# A minibinder against Chloroflexia DinB

The binder covered an exposed strand of the damage-inducible protein DinB from a Chloroflexia bacterium, along with the turn that follows it and the end of a neighbouring helix. This surface mixed hydrophobic and acidic side chains.

Target sequence: MNLWSNVFRHHRWSNQVLIEFLSRLPPAQLELTVPGTYGSSMDTIRHLISSDADYVRIVPDTPDVPQCEQDGPFSGWDELRTVAETADTALVAYVDGLTADLFFVDVDEGEAFGLTRSMLLAQIIHHATEHRSQIRGTLSTHGITPPEISVWAWRKSEEGQTILADLARRGVPA

Starting binder, 66 residues: MRVTIYFKDGELFLSGQDPRSAADPFAEIAEQQKEKYPPPLTDEQMREMLFEIGEELAKKLKEESQ

This is the structural model for those sequences.
Amino acid sequence: MNLWSNVFRHHRWSNQVLIEFLSRLPPAQLELTVPGTYGSSMDTIRHLISSDADYVRIVPDTPDVPQCEQDGPFSGWDELRTVAETADTALVAYVDGLTADLFFVDVDEGEAFGLTRSMLLAQIIHHATEHRSQIRGTLSTHGITPPEISVWAWRKSEEGQTILADLARRGVPA
Amino acid sequence: MRVTIYFKDGELFLSGQDPRSAADPFAEIAEQQKEKYPPPLTDEQMREMLFEIGEELAKKLKEESQ
């Protein structure tokens, strides 16, 4: 594990928690909107998870993963959950193995520009945090109490507590 | 279409969204650039080679989309 490891574990966990919450809402509540956001909670979660799968494909030296459509008919929560779990677990495994940064070139829409791996990893986290916040804000604005998905909530979760217990047994380097 | 190019263990790789569409032009450009950048490469030369391949690939893919 390295300094990115818990960042991406929180990312995976927060997506799982939010997907499970949204999957239990009446369909009409998923379509509520707030001006200045990406769209409804449904639009935004589909975009977020589709983007994770895209980012996995773009991060150098990562495995191929399933994709979901963010436009058109919704293929269901089981598919979205599977795409999210597969992409985010691949990202966790990828970052756990990192020992150094990497320069690469991104070619998009007729342009080429240099990036570092750490810049792209930061973009994955920033993009998702923005959209999860938009979903939580949209729900709150319409009187729906959103789930707690902060890093501190994750620390208190079963996963977070398991990680802390493991480190107590192994010791964290001084 | 969004693709990335990088070195791993001294070899050039292509990845991204549906990289098959970019694979043939990438291979042609990479072969031409190897003549300009004969191994062994410094880190600086690798970055220069990657950027030049990326710029030429971006131009070629843009022309094909028109």
């Amino acid at each position: 594990m390295n300094l990115w490891s818990n960042v991406f574990r929180h990312h995976r966990w927060s997506n799982q928690v939010l997907i499970e919450f949204l999957s239990r809402l009446p369909p009409a509540q998923l379509e509520l909107t707030v001006p200045g956001t990406y769209g409804s909670s449904m639009d935004t979660i589909r975009h977020l998870i589709s983007s994770d799968a895209d980012y996995v494909r773009i991060v150098p030296d990562t495995p191929d993963v399933p994709q979901c459509e963010q436009d058109g008919p919704f293929s269901g929560w089981d598919e979205l959950r599977t795409v999210a779990e597969t992409a985010d677990t691949a990202l966790v495994a990828y970052v756990d193995g990192l020992t150094a940064d990497l320069f690469f070139v991104d070619v998009d829409e007729g342009e080429a520009f240099g990036l570092t791996r750490s810049m792209l990893l930061a973009q994955i986290i920033h993009h998702a945090t923005e959209h999860r916040s938009q979903i939580r804000g949209t729900l709150s604005t319409h009187g729906i109490t959103p789930p707690e998905i902060s890093v501190w909530a994750w620390r208190k979760s079963e996963e977070g507590q398991t990680i802390l217990a493991d480190l107590a047994r192994r010791g964290v380097p001084a | 279409m969004r693709v990335t190019i990088y070195f791993k263990d001294g070899e050039l790789f292509l990845s991204g969204q549906d990289p098959r569409s970019a694979a043939d032009p990438f291979a042609e450009i990479a072969e031409q650039q190897k003549e300009k950048y004969p191994p062994p490469l410094t880190d600086e030369q690798m970055r220069e080679m990657l950027f030049e391949i990326g710029e030429e690939l971006a131009k070629k893919l843009k022309e094909e989309s028109q």

All structures and outcomes here were computed predictions, and none was measured at the bench. Each candidate carried one substitution in the parent sequence, meaning the best binder up to that point, and was compared with it.

## 1. Glycine 54 to glutamate

Gly54, in the binder's second helix, grazed target Val105, Val107 and Ala112. Glutamate here: a far worse predicted binder. No reliable complex emerged, probably because a long, charged side chain did not fit against this hydrophobic patch.

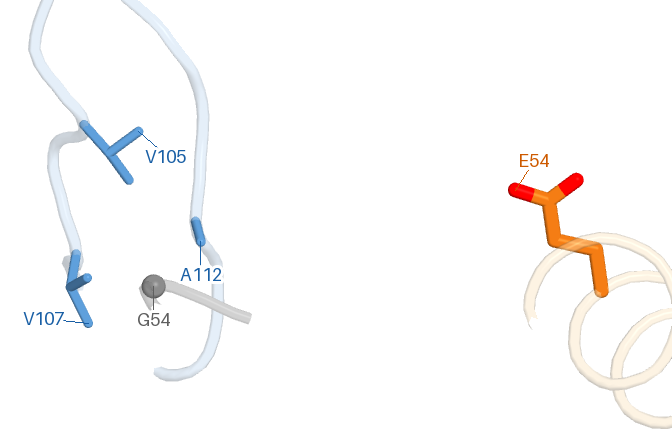
Glycine 54 (gray) to glutamate (orange), overlaid on the earlier pose, with target Val105, Val107 and Ala112 (blue). These views use one predicted model apiece and draw its polar contacts as dashes; the text follows the consensus of the predictions, so the two can differ.

## 2. Tyrosine 6 to serine

Tyr6, in the binder's first strand, lay against target Pro60, Asp61, Leu102 and Phe104 and hydrogen-bonded to the Asp61 backbone. Serine weakened the predicted interaction. It reached only Pro60, apparently too small to replace the ring. Binder Arg2, Ile5 and Lys8 also lost packing, although binder Met46 gained contact with target Phe103.

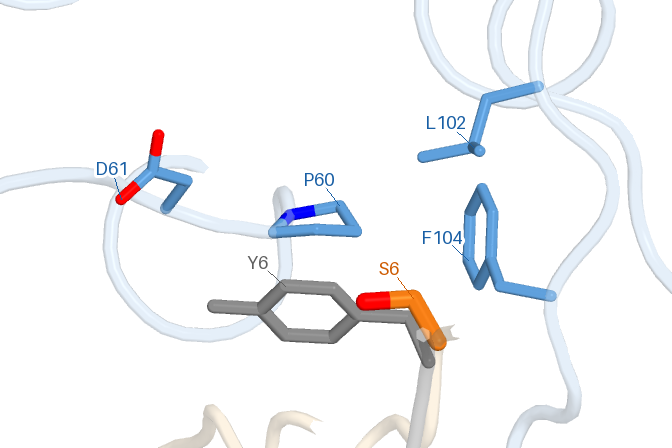
Tyrosine 6 to serine, with target Pro60, Asp61, Leu102 and Phe104.

## 3. Tyrosine 6 to valine

The same tyrosine, spanning target Pro60, Asp61, Leu102 and Phe104, became valine. Predicted binding worsened. Valine kept all those partners except Asp61. Binder Ile5 and Lys8 lost packing, while binder Met46 and Phe51 gained target Phe103 and Phe113, respectively. Hydrophobicity seemed insufficient without tyrosine's reach.

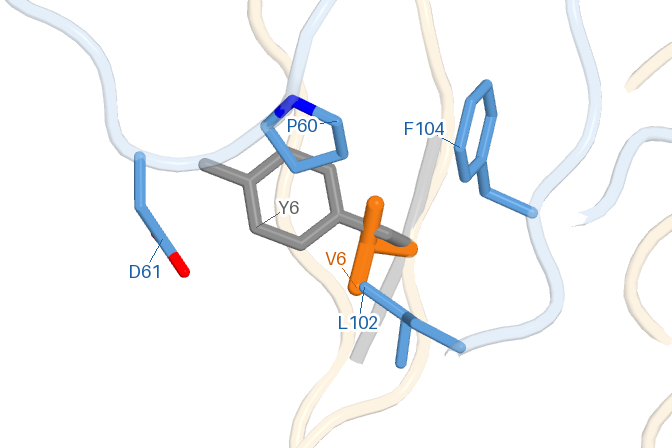
Tyrosine 6 to valine, with target Pro60, Asp61, Leu102 and Phe104.

## 4. Leucine 57 to histidine

Leu57, in the binder's second helix, had no consistent contact with the target. Under histidine, predicted affinity fell steeply, and the binder could not be placed with confidence. Interface contacts did not explain this; leucine may have supported the binder's own hydrophobic core.

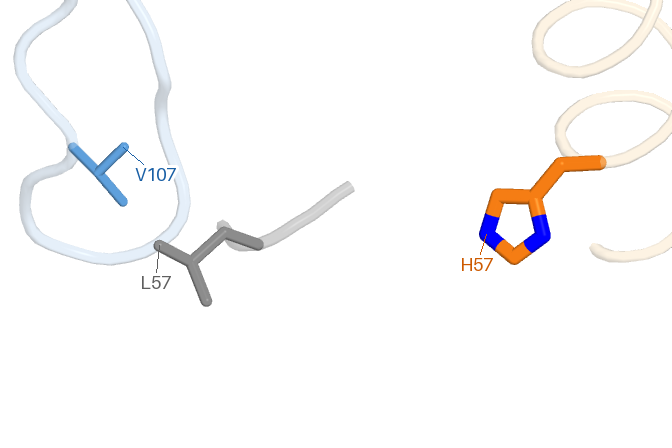
Leucine 57 to histidine, overlaid on the earlier pose, with target Val107.

## 5. Tyrosine 6 to arginine

The parent's tyrosine rested on target Pro60, Asp61, Leu102 and Phe104. Arginine in its place: a much worse binder in the prediction. No dependable binding mode remained. Any attraction to Asp61 was presumably outweighed by placing a charge on a largely nonpolar patch.

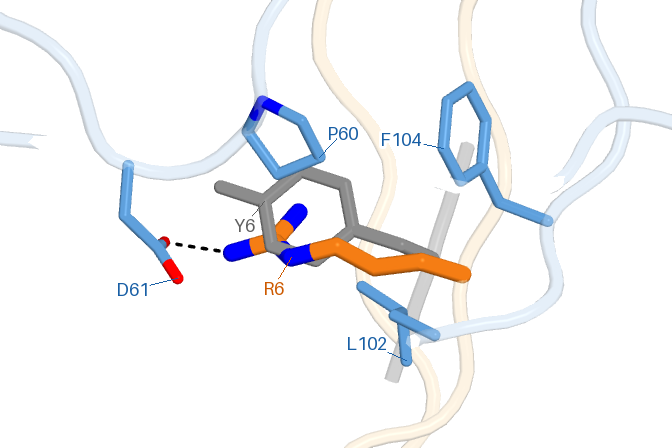
Tyrosine 6 to arginine, with target Pro60, Asp61, Leu102 and Phe104.

## 6. Lysine 62 to glutamate

Lys62, late in the binder's second helix, touched target Gly110. Reversing its charge left the modelled interaction about the same. Glutamate kept the contact and added a hydrogen bond to the Gly110 backbone. The site was probably exposed enough to accept either charge, and the parent sequence kept lysine.

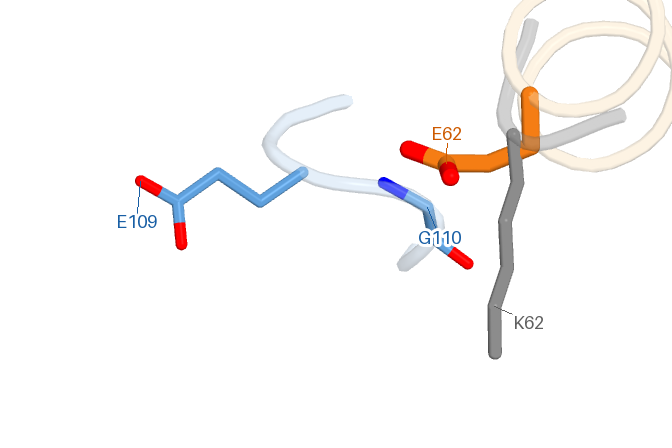
Lysine 62 to glutamate, with target Glu109 and Gly110.

## 7. Isoleucine 5 to tryptophan

Binder Ile5 met target Val105 through both packing and a backbone hydrogen bond, pairing the two strands. With tryptophan, predicted binding worsened greatly. No convincing complex formed, suggesting that the bulky indole kept the strands from coming together.

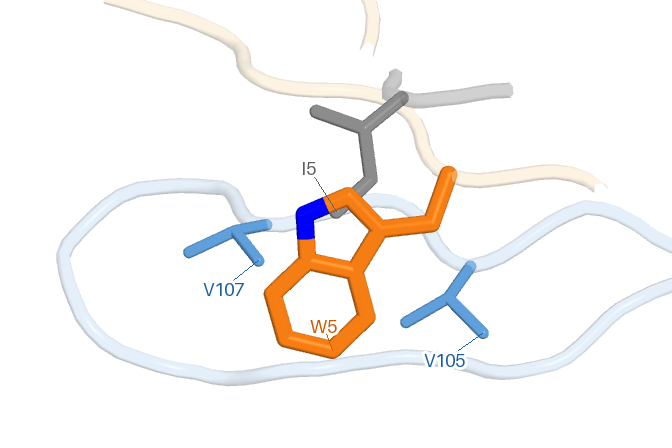
Isoleucine 5 to tryptophan, with target Val105 and Val107.

## 8. Glycine 54 to alanine

Alanine added just a methyl group where binder Gly54 skimmed target Val105, Val107 and Ala112. Computed affinity went down. Alanine pressed against Val105, while binder Ala58 lost target Glu111 and binder Lys62 lost target Gly110. Even a methyl seemed to lever the helix away, consistent with the larger penalty for glutamate.

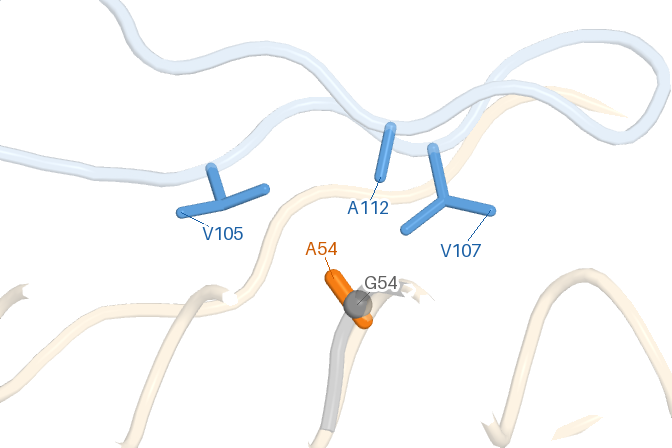
Glycine 54 to alanine, with target Val105, Val107 and Ala112.

## 9. Arginine 2 to valine

Arg2, in the binder's first strand, lay along target Ile58, Asp106 and Asp108, forming a salt bridge with Asp106. Valine here: a far poorer predicted binder. Its placement became uncertain, plausibly because a short, neutral side chain could neither reach nor complement the aspartates.

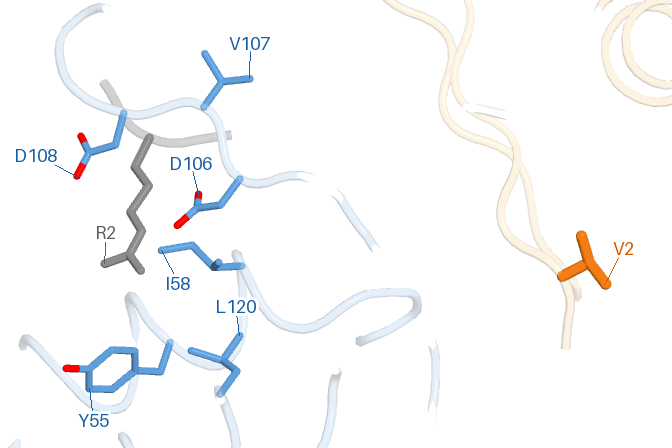
Arginine 2 to valine, overlaid on the earlier pose, with target Ile58, Asp106 and Asp108.

## 10. Valine 3 to arginine

Binder Val3 sat against target Val107, and their backbones shared a hydrogen bond. Arginine severely weakened the predicted interaction. No trustworthy arrangement was found, probably because a long, charged side chain disrupted the hydrophobic packing along the paired strands.

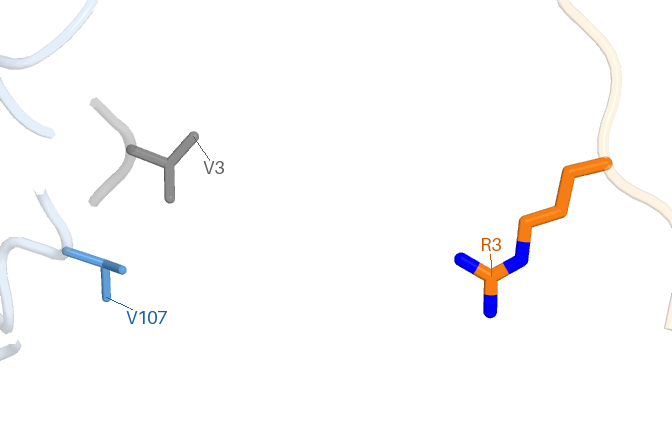
Valine 3 to arginine, overlaid on the earlier pose, with target Val107.

## 11. Threonine 4 to lysine

Binder Thr4 contacted target Ile58 and Phe104 and hydrogen-bonded to the Ile58 backbone. With lysine, predicted binding held. The hydrogen bond disappeared, but lysine lay across target Ile58, Pro60 and Phe104, where its methylene groups may have compensated. The parent sequence retained threonine.

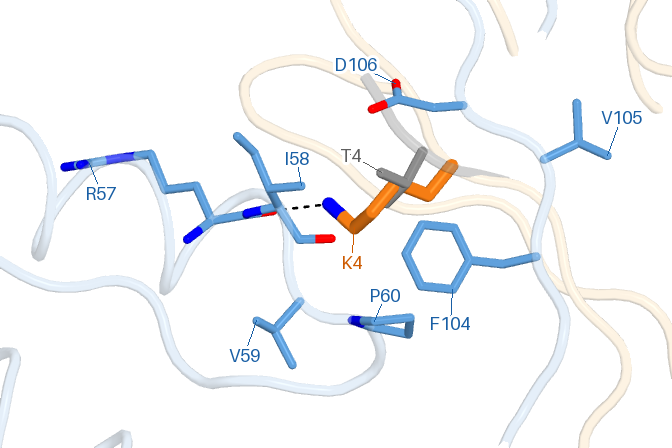
Threonine 4 to lysine, with target Ile58, Pro60 and Phe104.

## 12. Glycine 16 to tyrosine

Gly16, in a binder loop, made a backbone hydrogen bond with target Arg57. Under tyrosine, expected affinity went down. The bond was lost, and tyrosine only brushed Arg57. The loop may have relied on glycine's small size or backbone freedom.

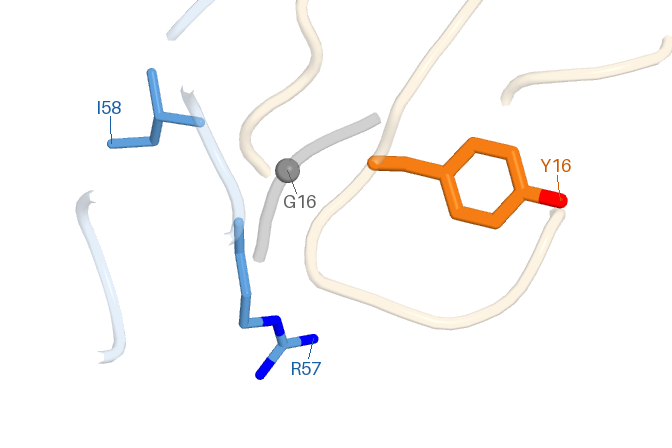
Glycine 16 to tyrosine, with target Arg57 and Ile58.

## 13. Proline 19 to arginine

Pro19, in the binder's first helix, made no lasting target contact. Arginine here: a better predicted binder, which became the parent sequence. Arg19 only grazed target Asp64. Elsewhere, binder Met1 gained a backbone hydrogen bond with target Glu109 and binder Gln17 a hydrogen bond to target Arg57, while binder Arg2 lost packing against target Asp106. The benefit looked indirect, perhaps a resettling of the helix and the loop before it.

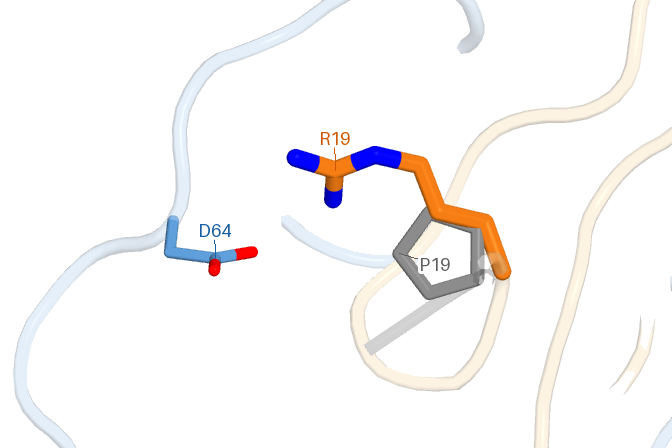
Proline 19 to arginine, with the old binder overlaid on the new pose beside target Asp64.

## 14. Arginine 19 to valine

The new Arg19, in marginal contact with target Asp64, became valine. This left the predicted interaction essentially alone. Valine had no regular target partner, and binder Gln17 lost its hydrogen bond to target Arg57. The earlier gain therefore probably owed more to removing proline than to adding charge. Arginine stayed in the parent sequence.

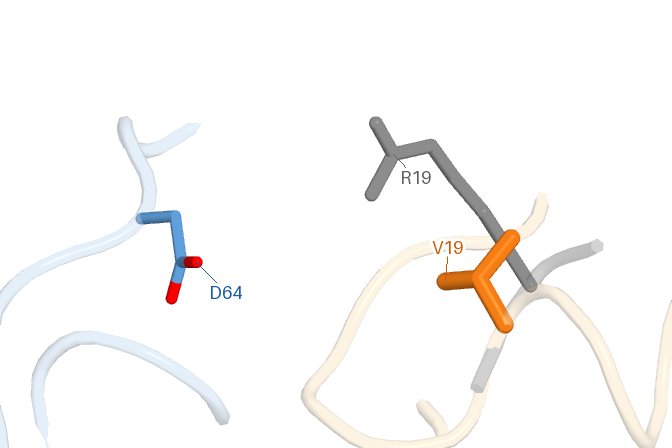
Arginine 19 to valine, with target Asp64.

## 15. Threonine 4 to valine

In this parent, Thr4 hydrogen-bonded to the backbone of target Ile58 and touched target Pro60 and Phe104. With valine, modelled binding worsened. Valine contacted Ile58 and Phe104 but had no hydroxyl for the bond. Binder Ser15 and Gly16 gained hydrogen bonds to the target helix, whereas binder Met1 lost its bond to target Glu109 and binder Arg2 its salt bridges to target Asp106 and Asp108. The binder may have tilted away from the acidic turn.

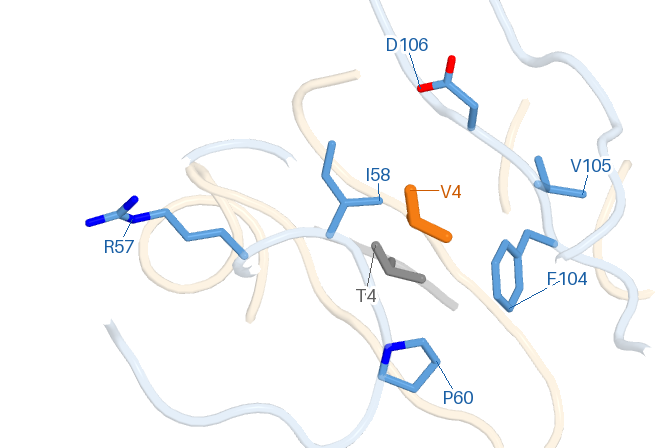
Threonine 4 to valine, with target Ile58, Pro60 and Phe104.

## 16. Glutamine 17 to arginine

Gln17, in the binder's loop, leaned on target Arg57 and hydrogen-bonded to it. Under arginine, predicted affinity held steady, and the parent sequence was unchanged. Packing against Arg57 survived without the hydrogen bond, again suggesting that the bond contributed little.

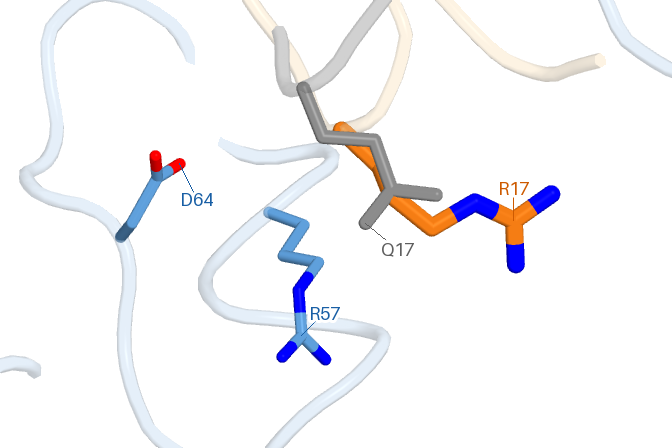
Glutamine 17 to arginine, with target Arg57 and Asp64.

## 17. Tyrosine 6 to lysine

Binder Tyr6 still covered target Pro60, Asp61, Leu102 and Phe104. Lysine instead: a far worse predicted binder. It touched only Pro60, while binder Ile5 lost its packing with target Val105 and binder Gln17 its bond to target Arg57. As with arginine, a flexible, charged chain seemed a poor substitute for the ring.

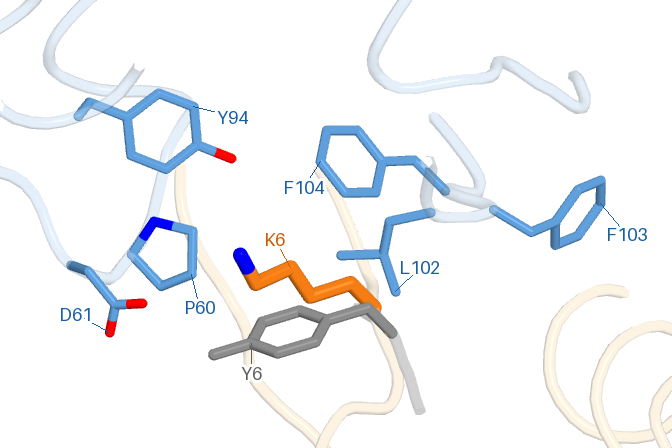
Tyrosine 6 to lysine, with target Pro60, Asp61, Leu102 and Phe104.

## 18. Glutamine 17 to proline

Proline replaced binder Gln17, which touched and hydrogen-bonded to target Arg57. The substitution strengthened the predicted interaction and entered the parent sequence. Proline rested against Arg57 without the hydrogen bond, so added contacts did not explain the gain. Its ring may have held the loop in a favorable shape.

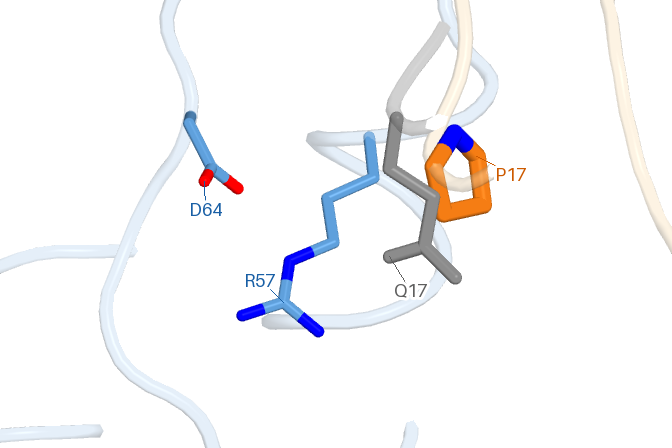
Glutamine 17 to proline, with target Arg57 and Asp64.

## 19. Threonine 4 to valine

With Pro17 in the binder, Thr4 still bonded to the backbone of target Ile58 and contacted target Pro60 and Phe104. Predicted binding with valine held. Valine gave up the bond but packed against all three residues. This parent differed from that of candidate 15 only at position 17, so a stiffer loop may have made the hydroxyl dispensable. Threonine was retained.

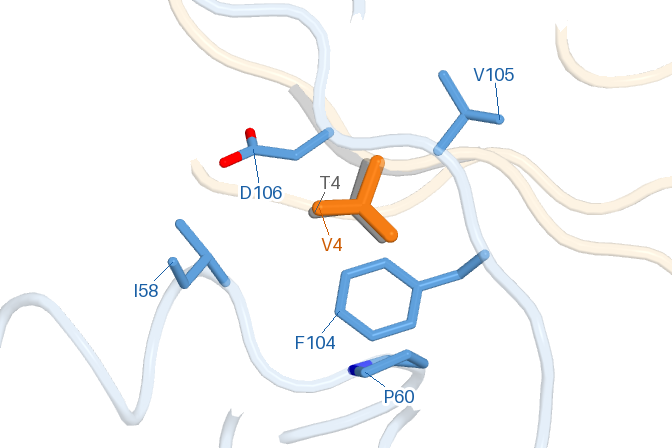
Threonine 4 to valine, with target Ile58, Pro60 and Phe104.

## The final design and what the target favored

The best design was candidate 18, which combined proline 19 to arginine with glutamine 17 to proline. It was predicted to bind far better than the starting binder, with a confidently modelled interface.

Final binder: MRVTIYFKDGELFLSGPDRRSAADPFAEIAEQQKEKYPPPLTDEQMREMLFEIGEELAKKLKEESQ

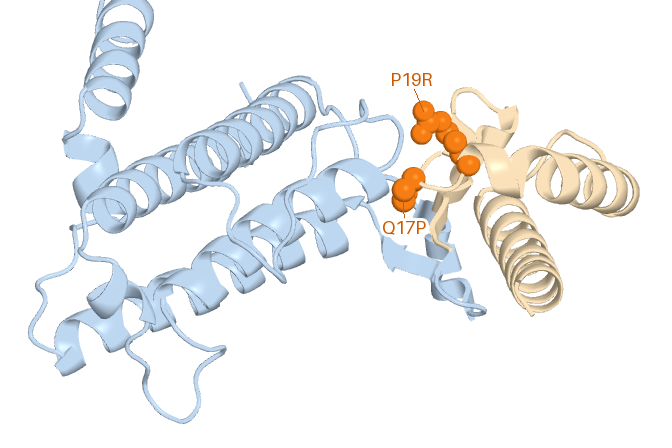
The final complex, with the target pale blue, the binder pale orange and side chains that differ from the start as orange spheres.

The predictions favored a binder strand paired with target Val105 and Val107 through compact hydrophobic residues, Ile5 and Val3. On the strand's other face, they favored binder Arg2 beside target Asp106 and Asp108, and binder Tyr6 across target Pro60, Asp61, Leu102 and Phe104. Glycine was preferred at binder positions 54 and 16, and leucine at 57. Both gains appeared to come from backbone shape, with proline favored at binder position 17 and disfavored at 19. Binder position 62 accepted either charge, and position 4 accepted lysine or, alongside Pro17, valine.

The predictions argued against a short, neutral side chain at binder position 2, a long, charged one at 3, added bulk at 5, 16 or 54, small or positively charged residues at 6, and histidine at 57.